# Design review of a minibinder against the Protein Smg homolog

Target, the Protein Smg homolog from Gammaproteobacteria: MYTVEEYRKIDTAGQGFLMFLEQINVLDATTREMVIDRVMDLDAASISLEDLKWVVLMVLFNVPGKETAYAQMEDLIFDEVDGPLH

Starting binder: SEIERILRRLQGGARVWLSFAREYAEAARRGYADDPALIAQMRPVRSIARRLLREAEEYRGRFDPEDYEEIARRLREALRLV

The predicted pose of the binder on its target:
Amino acid sequence: MYTVEEYRKIDTAGQGFLMFLEQINVLDATTREMVIDRVMDLDAASISLEDLKWVVLMVLFNVPGKETAYAQMEDLIFDEVDGPLH
Amino acid sequence: SEIERILRRLQGGARVWLSFAREYAEAARRGYADDPALIAQMRPVRSIARRLLREAEEYRGRFDPEDYEEIARRLREALRLV
């Protein structure tokens, strides 16, 4: 559940993206909260979807045992521009 | 377009990873450079910033020169800080 301040900083698209990542098990409840906490620490009024993806990647790198999730997130970021077979 | 997506990724990445590098540099200035969590944070800054810089160089002729220069400036600064 998001506070009012979190809603202001992470827009609907960003919240949907975090929900998607949790649905595909790239994030779990703990790492999702870590991502939100990290975003709230940024000195910015709001965060773009592109910026959010990088925050997720940083968080996953720093959590022991999340190497597979990190690799999945890295693929999502870098393969999003050019599909694996294109 | 694909080029626009690559540009947005590079712009966002340069901005965010420079912010992470500055956070590390600030903590190091305050005497927390030996904190294992900060040291671990530094490693992905180097790895990702280098990867993004290589991608920016690959597409250099495809971007407005001002966009390339700002991306490269930020990424090089991030690498200097860590």

All structures here are computed, and the effects on binding are predictions that no experiment has tested.

## G12S

G12S is predicted to improve target engagement greatly over the starting design. In the binder's first helix, glycine only grazes target D51 and W54, whereas serine hydrogen bonds to both and to the D51 backbone. A small hydroxyl probably suits this close approach to polar groups. Binder R5 also gains contact with target E80. This variant becomes the parent, the best design so far, on which further replacements are made.

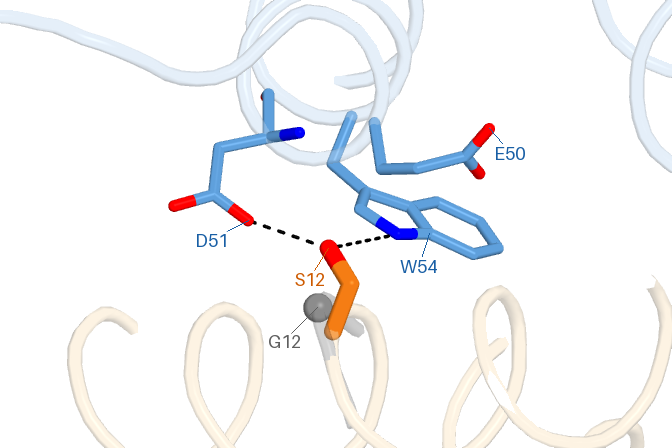
G12S beside target E50, D51 and W54, with the old side chain in gray, the new one in orange and target residues in blue. Throughout, dashed lines are the polar contacts of just the one model drawn; the text counts only contacts that most of the models share.

## E2Y

Modeling places E2Y level with the parent. Binder E2, in the first helix, lies near the like-charged target E80, while tyrosine finds no lasting contact. Any repulsion relieved appears unimportant, and the parent stays.

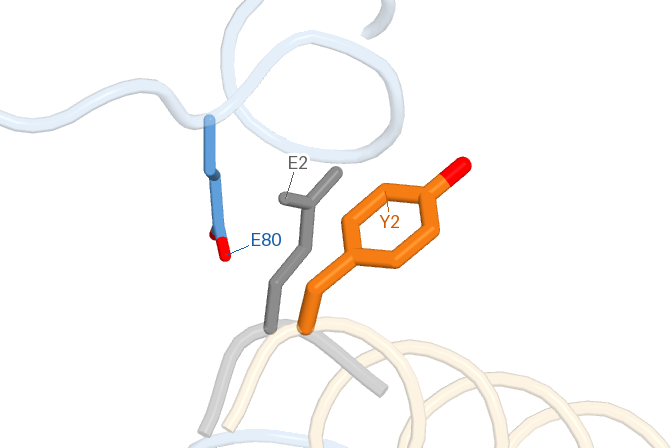
E2Y near target E80.

## G13L

With G13L, the binder's hold is expected to loosen sharply. Glycine in the first helix just brushes target W54, and the leucine variant cannot be placed reliably on the target. There may be no room for a bulky side chain, so G13 is kept.

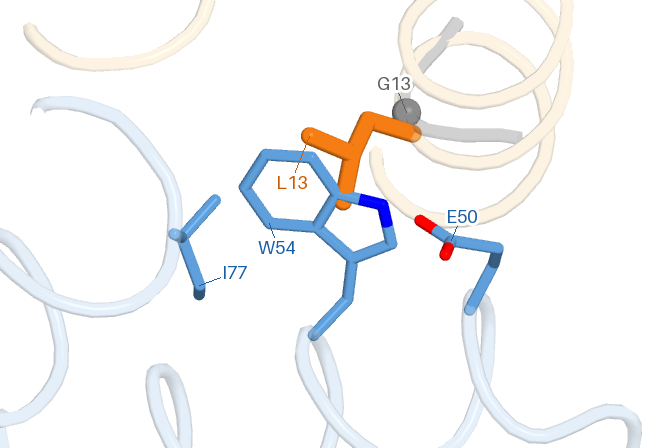
G13L laid onto the parent's pose, with target E50, W54 and I77.

## L52Y

For the binder carrying L52Y, predicted association is strongly disfavored relative to the parent. Leucine in the second helix rests against target W54 and F78, but with tyrosine no dependable complex emerges. A larger ring with a polar tip probably fits this hydrophobic patch poorly. L52 stays.

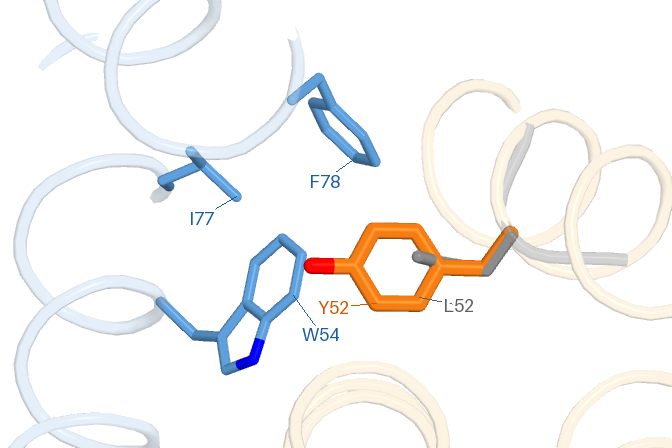
L52Y laid onto the parent's pose, with target W54, I77 and F78.

## E2D

E2D leaves predicted engagement comparable to the parent's. The shorter acid makes no stable contact with target E80, and binder R5 loses its contact there too. With tyrosine and aspartate both neutral in effect, binder position 2 seems to matter little. The parent is unchanged.

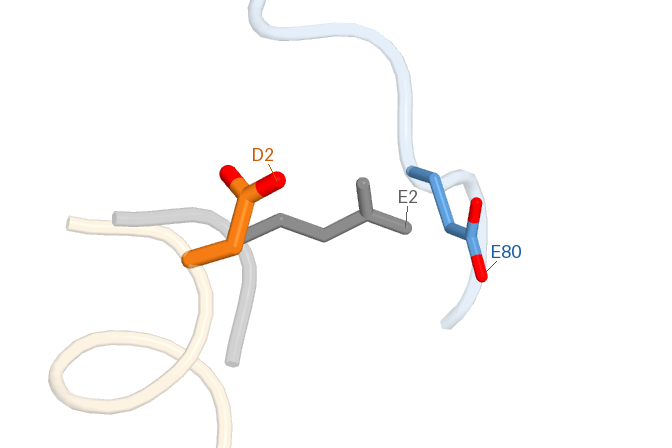
E2D near target E80.

## G13E

The prediction puts G13E far below the parent. Glycine's light contact with target W54 gives way to an uncertain binding arrangement. Since a charged side chain fares as poorly as leucine, size is the likelier problem, and glycine remains.

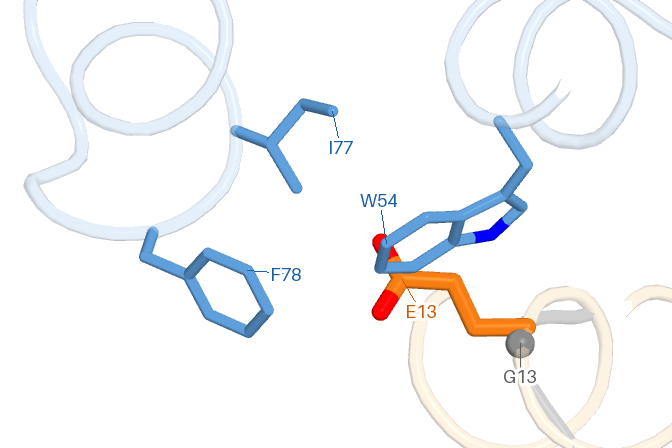
G13E laid onto the parent's pose, with target W54, I77 and F78.

## A28R+Q41L+P44F

With A28R+Q41L+P44F, the modeled hold on the target tightens. In the second helix, binder Q41 only skims target M58 and N62, while leucine settles against F61 and N62. Binder F44 keeps proline's contacts with target M58 and F61 and extends to L57 and Y70. Position 28, in the first helix, has no persistent contact before or after.

Fuller hydrophobic coverage plausibly outweighs the contacts lost by binder R5 with target E80 and by binder I48 with target W54, though no single replacement can be credited. All three enter the parent.

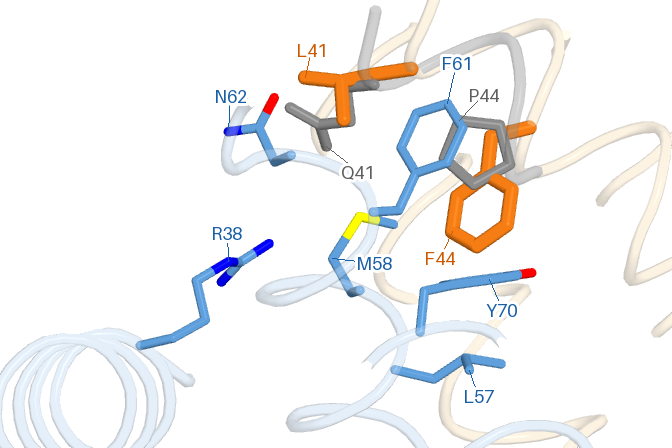
P44F and Q41L with target R38, L57, M58, F61, N62 and Y70.

## A40L

The A40L variant is predicted to associate on a par with the parent. Leucine in the second helix turns alanine's glancing contact with target F61 into packing, and binder R5 regains target E80. The added contacts bring no evident benefit, so A40 stays.

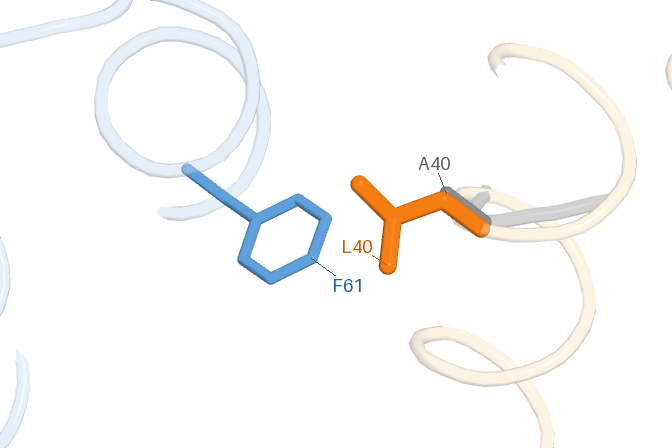
A40L beside target F61.

## E23Y+F44D+I48L

E23Y+F44D+I48L reduces predicted engagement relative to the parent. The binder sits differently on the target. Its position 23, in the first helix, trades a salt bridge with target R38 for packing against E50 and W54 and a hydrogen bond to D51. Binder D44 now pairs with target R38 and retains M58, but gives up L57, F61 and Y70. Binder position 48, in the second helix, moves from light contact with target W54, L57 and Y70 onto M58 and F61.

An acid in place of a well-packed ring may drive the shift, but the replacements are not separated. None is kept.

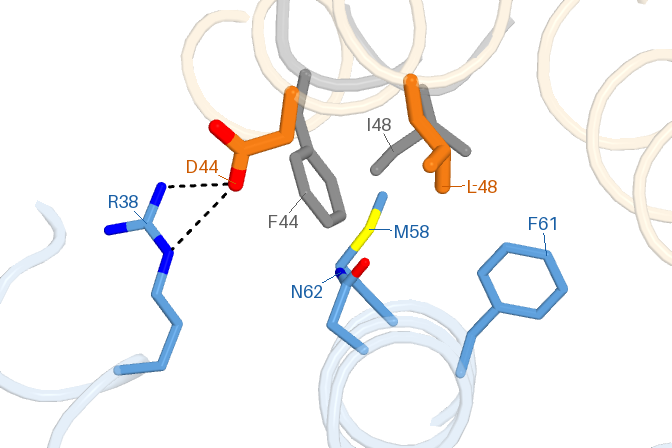
F44D and I48L with target R38, M58, F61 and N62, the parent laid onto the new pose.

## R9M+S12G+F44V

Modeling ranks R9M+S12G+F44V far below the parent and yields no trustworthy complex. In the parent's first helix, R9 lies along target W54, I77 and F78 and hydrogen bonds to the I77 backbone, while binder S12 bonds to target E50, D51 and W54. Methionine and glycine cannot supply those side-chain bonds, and valine offers less surface than binder F44 to the patch around target F61. The losses may compound, and the variant is dropped.

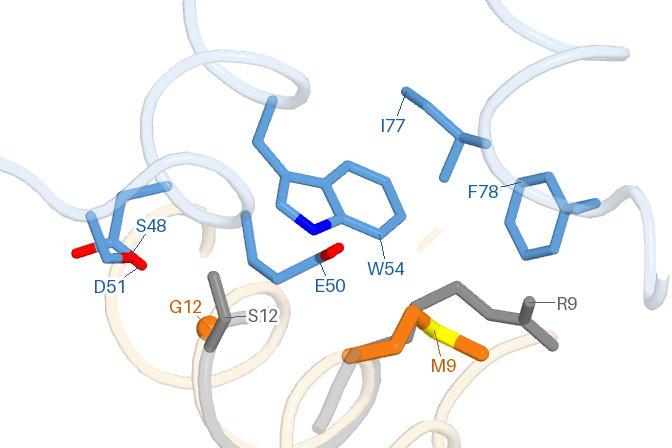
R9M and S12G with target S48, E50, D51, W54, I77 and F78.

## S19I

With S19I present, the binder is expected to hold more tightly. Serine in the first helix has no regular partner, whereas isoleucine reaches target L42, which binder F20 now also touches. The gain probably comes from extending the hydrophobic interface to this leucine. S19I joins the parent.

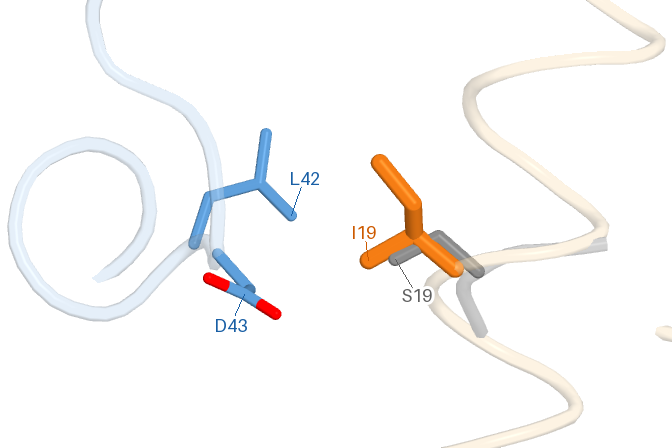
S19I beside target L42 and D43.

## W17V

For the W17V variant, computed association is less favorable than the parent's. Tryptophan in the first helix spans target W54 and M58, and valine seems too short to reach either. Binder F20 also loses target L42, and binder Y24 loses target M58. Binder L41 shifts from target F61 to M58 as binder R43 picks up F61, apparently without making up the loss. W17 is retained.

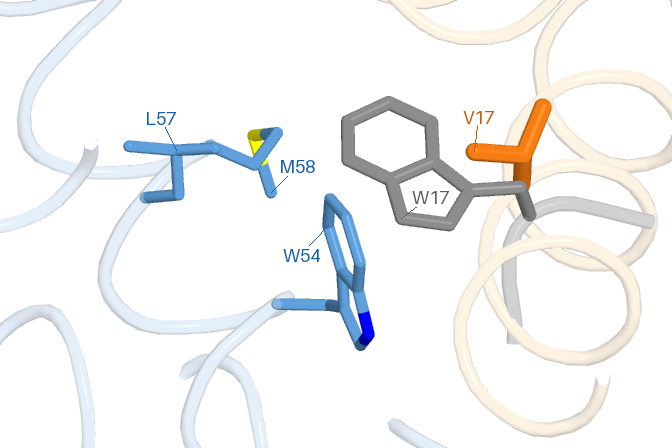
W17V with target W54, L57 and M58.

## A40G

A40G has little predicted effect on engagement. Glycine, like alanine, only grazes target F61, suggesting that the methyl group contributes little. The parent stands.

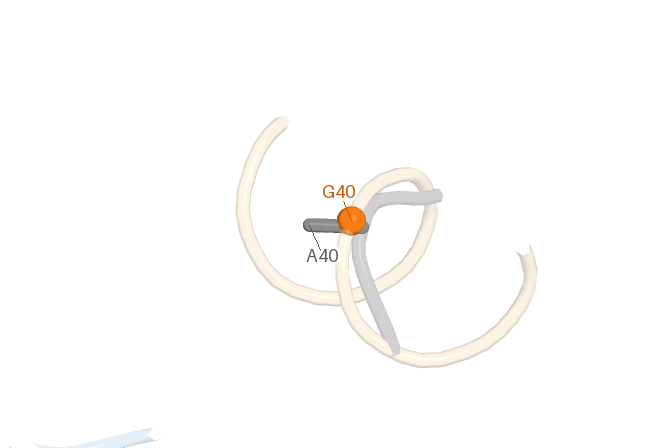
A40G, with no target residue close enough to be drawn.

## R15E

The prediction places R15E far beneath the parent. Arginine in the first helix forms a salt bridge with target D51, and the glutamate variant has no well-defined placement. Reversing the charge likely turns attraction into repulsion, so R15 stays.

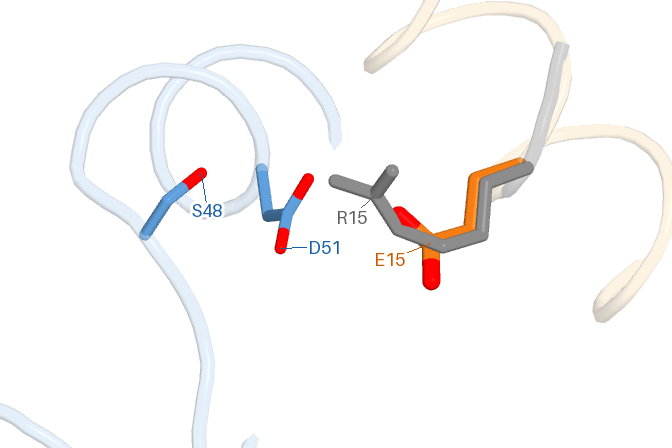
R15E laid onto the parent's pose, with target S48 and D51.

## I19L+F20P+E23P

With I19L+F20P+E23P, the modeled hold weakens drastically, and the binder's position becomes uncertain. In the parent, I19 touches target L42, F20 sits among target R38, L42, V55 and M58, and E23 pairs with target R38. The prolines remove the ring and the charge and probably distort the first helix, since proline lacks a backbone hydrogen bond donor. I19L cannot be judged separately, and all three are discarded.

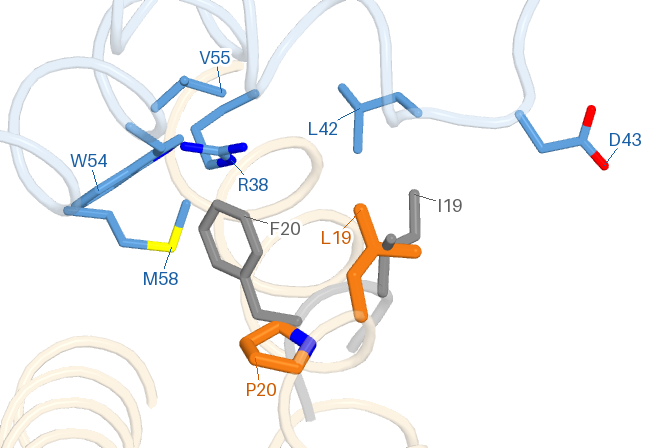
F20P and I19L with target R38, L42, D43, W54, V55 and M58.

## G13I

Association of the G13I variant is predicted to be much less favorable than the parent's. Again, replacing the glycine beside target W54 leaves no reliable complex. Isoleucine joins leucine and glutamate in pointing to a lack of space, and G13 stays.

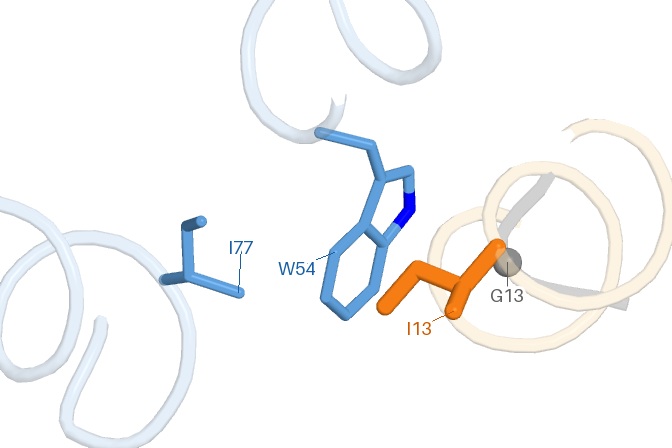
G13I laid onto the parent's pose, with target W54 and I77.

## S12G+W17M+F44K

S12G+W17M+F44K gives predicted engagement comparable to the parent's. Glycine loses serine's hydrogen bonds to target E50 and D51, and methionine keeps target M58 but not W54. Lysine retains target M58, F61 and Y70, presumably through its long aliphatic stem, but loses L57.

Elsewhere, binder R8 gains target E50, binder R9 gains a backbone hydrogen bond with target W54, and binder V16 gains target V55. Binder R5 loses a salt bridge with target D82, and binder F20 loses target L42 and V55. Given the earlier benefit of serine, these contacts do not fully explain the even result. The parent is kept.

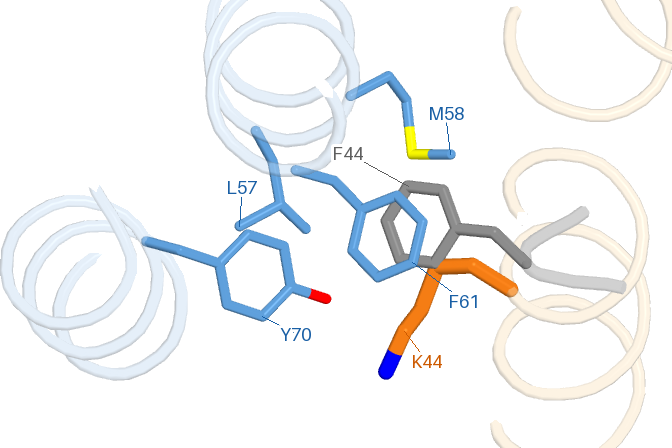
F44K with target L57, M58, F61 and Y70.

## E23D

Modeling puts E23D level with the parent. Aspartate preserves the salt bridge with target R38, suggesting that either length of acid serves. Binder R5 loses its pairing with target D82 at no apparent cost. E23 remains.

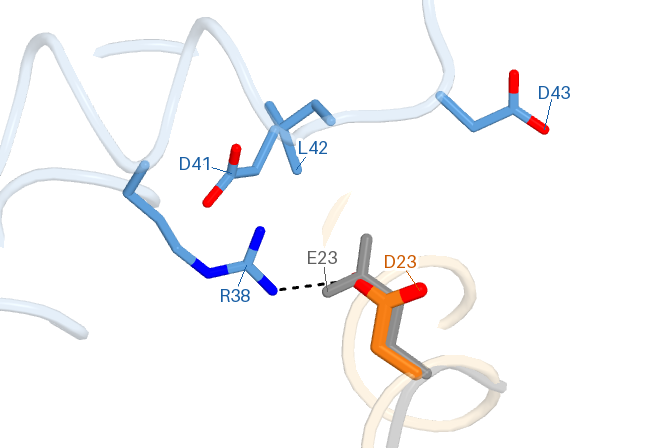
E23D with target R38, D41, L42 and D43.

## A40M

With A40M, the binder's hold is expected to stay about the same. Methionine lies against target F61 more fully than alanine does, but as with leucine, the extra contact seems dispensable. It is not carried forward.

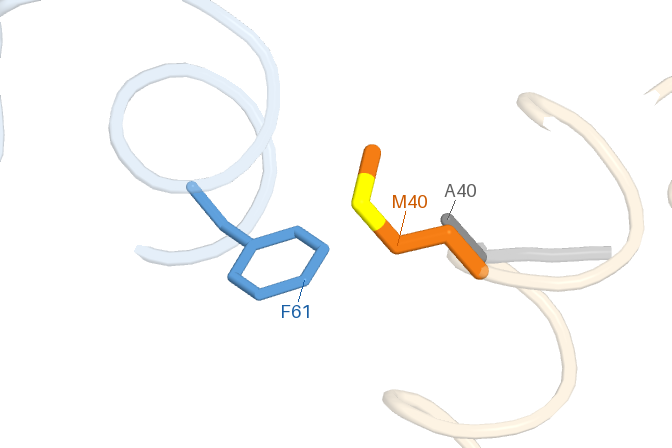
A40M beside target F61.

## G12S+S19I+A28R+Q41L+P44F

The best design overall carries these five replacements, has a confidently modeled interface and is predicted to bind far better than the start.

Its sequence: SEIERILRRLQSGARVWLIFAREYAEARRRGYADDPALIALMRFVRSIARRLLREAEEYRGRFDPEDYEEIARRLREALRLV

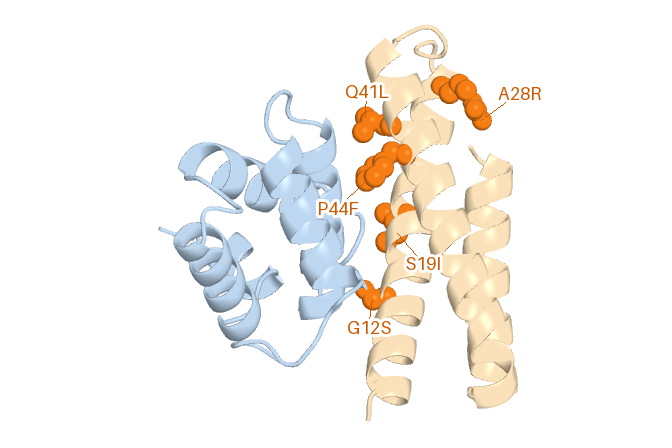
The whole final complex, with the target in pale blue, the binder in pale orange and side chains that differ from the start as orange spheres.

## What the target wants from a binder

The predictions favor hydrophobic coverage from both binder helices. Binder V16, W17, I48 and L52 gather around target W54, with L52 also on target F78. Binder L41 and F44 cover the region around target F61, binder W17, F20 and Y24 meet target M58, and binder I19 extends the surface to target L42. Long or aromatic side chains appear to suit binder positions 17 and 44, where methionine and lysine are tolerated in one combination.

Around this core, the models favor a small hydrogen-bonding serine at binder position 12, though that same combination does without it. They also favor arginine at 15 for target D51 and an acid at 23 for target R38. The best design keeps binder R9 on the target I77 backbone and binder R51 paired with target E74, neither tested alone.

The predictions argue against bulk at binder position 13, tyrosine at 52, valine at 17 and an acid at 15. Prolines at 20 and 23 and aspartate at 44 are also suspect, on evidence from combined replacements only. Binder positions 2 and 40 accept every replacement tried without a predicted gain.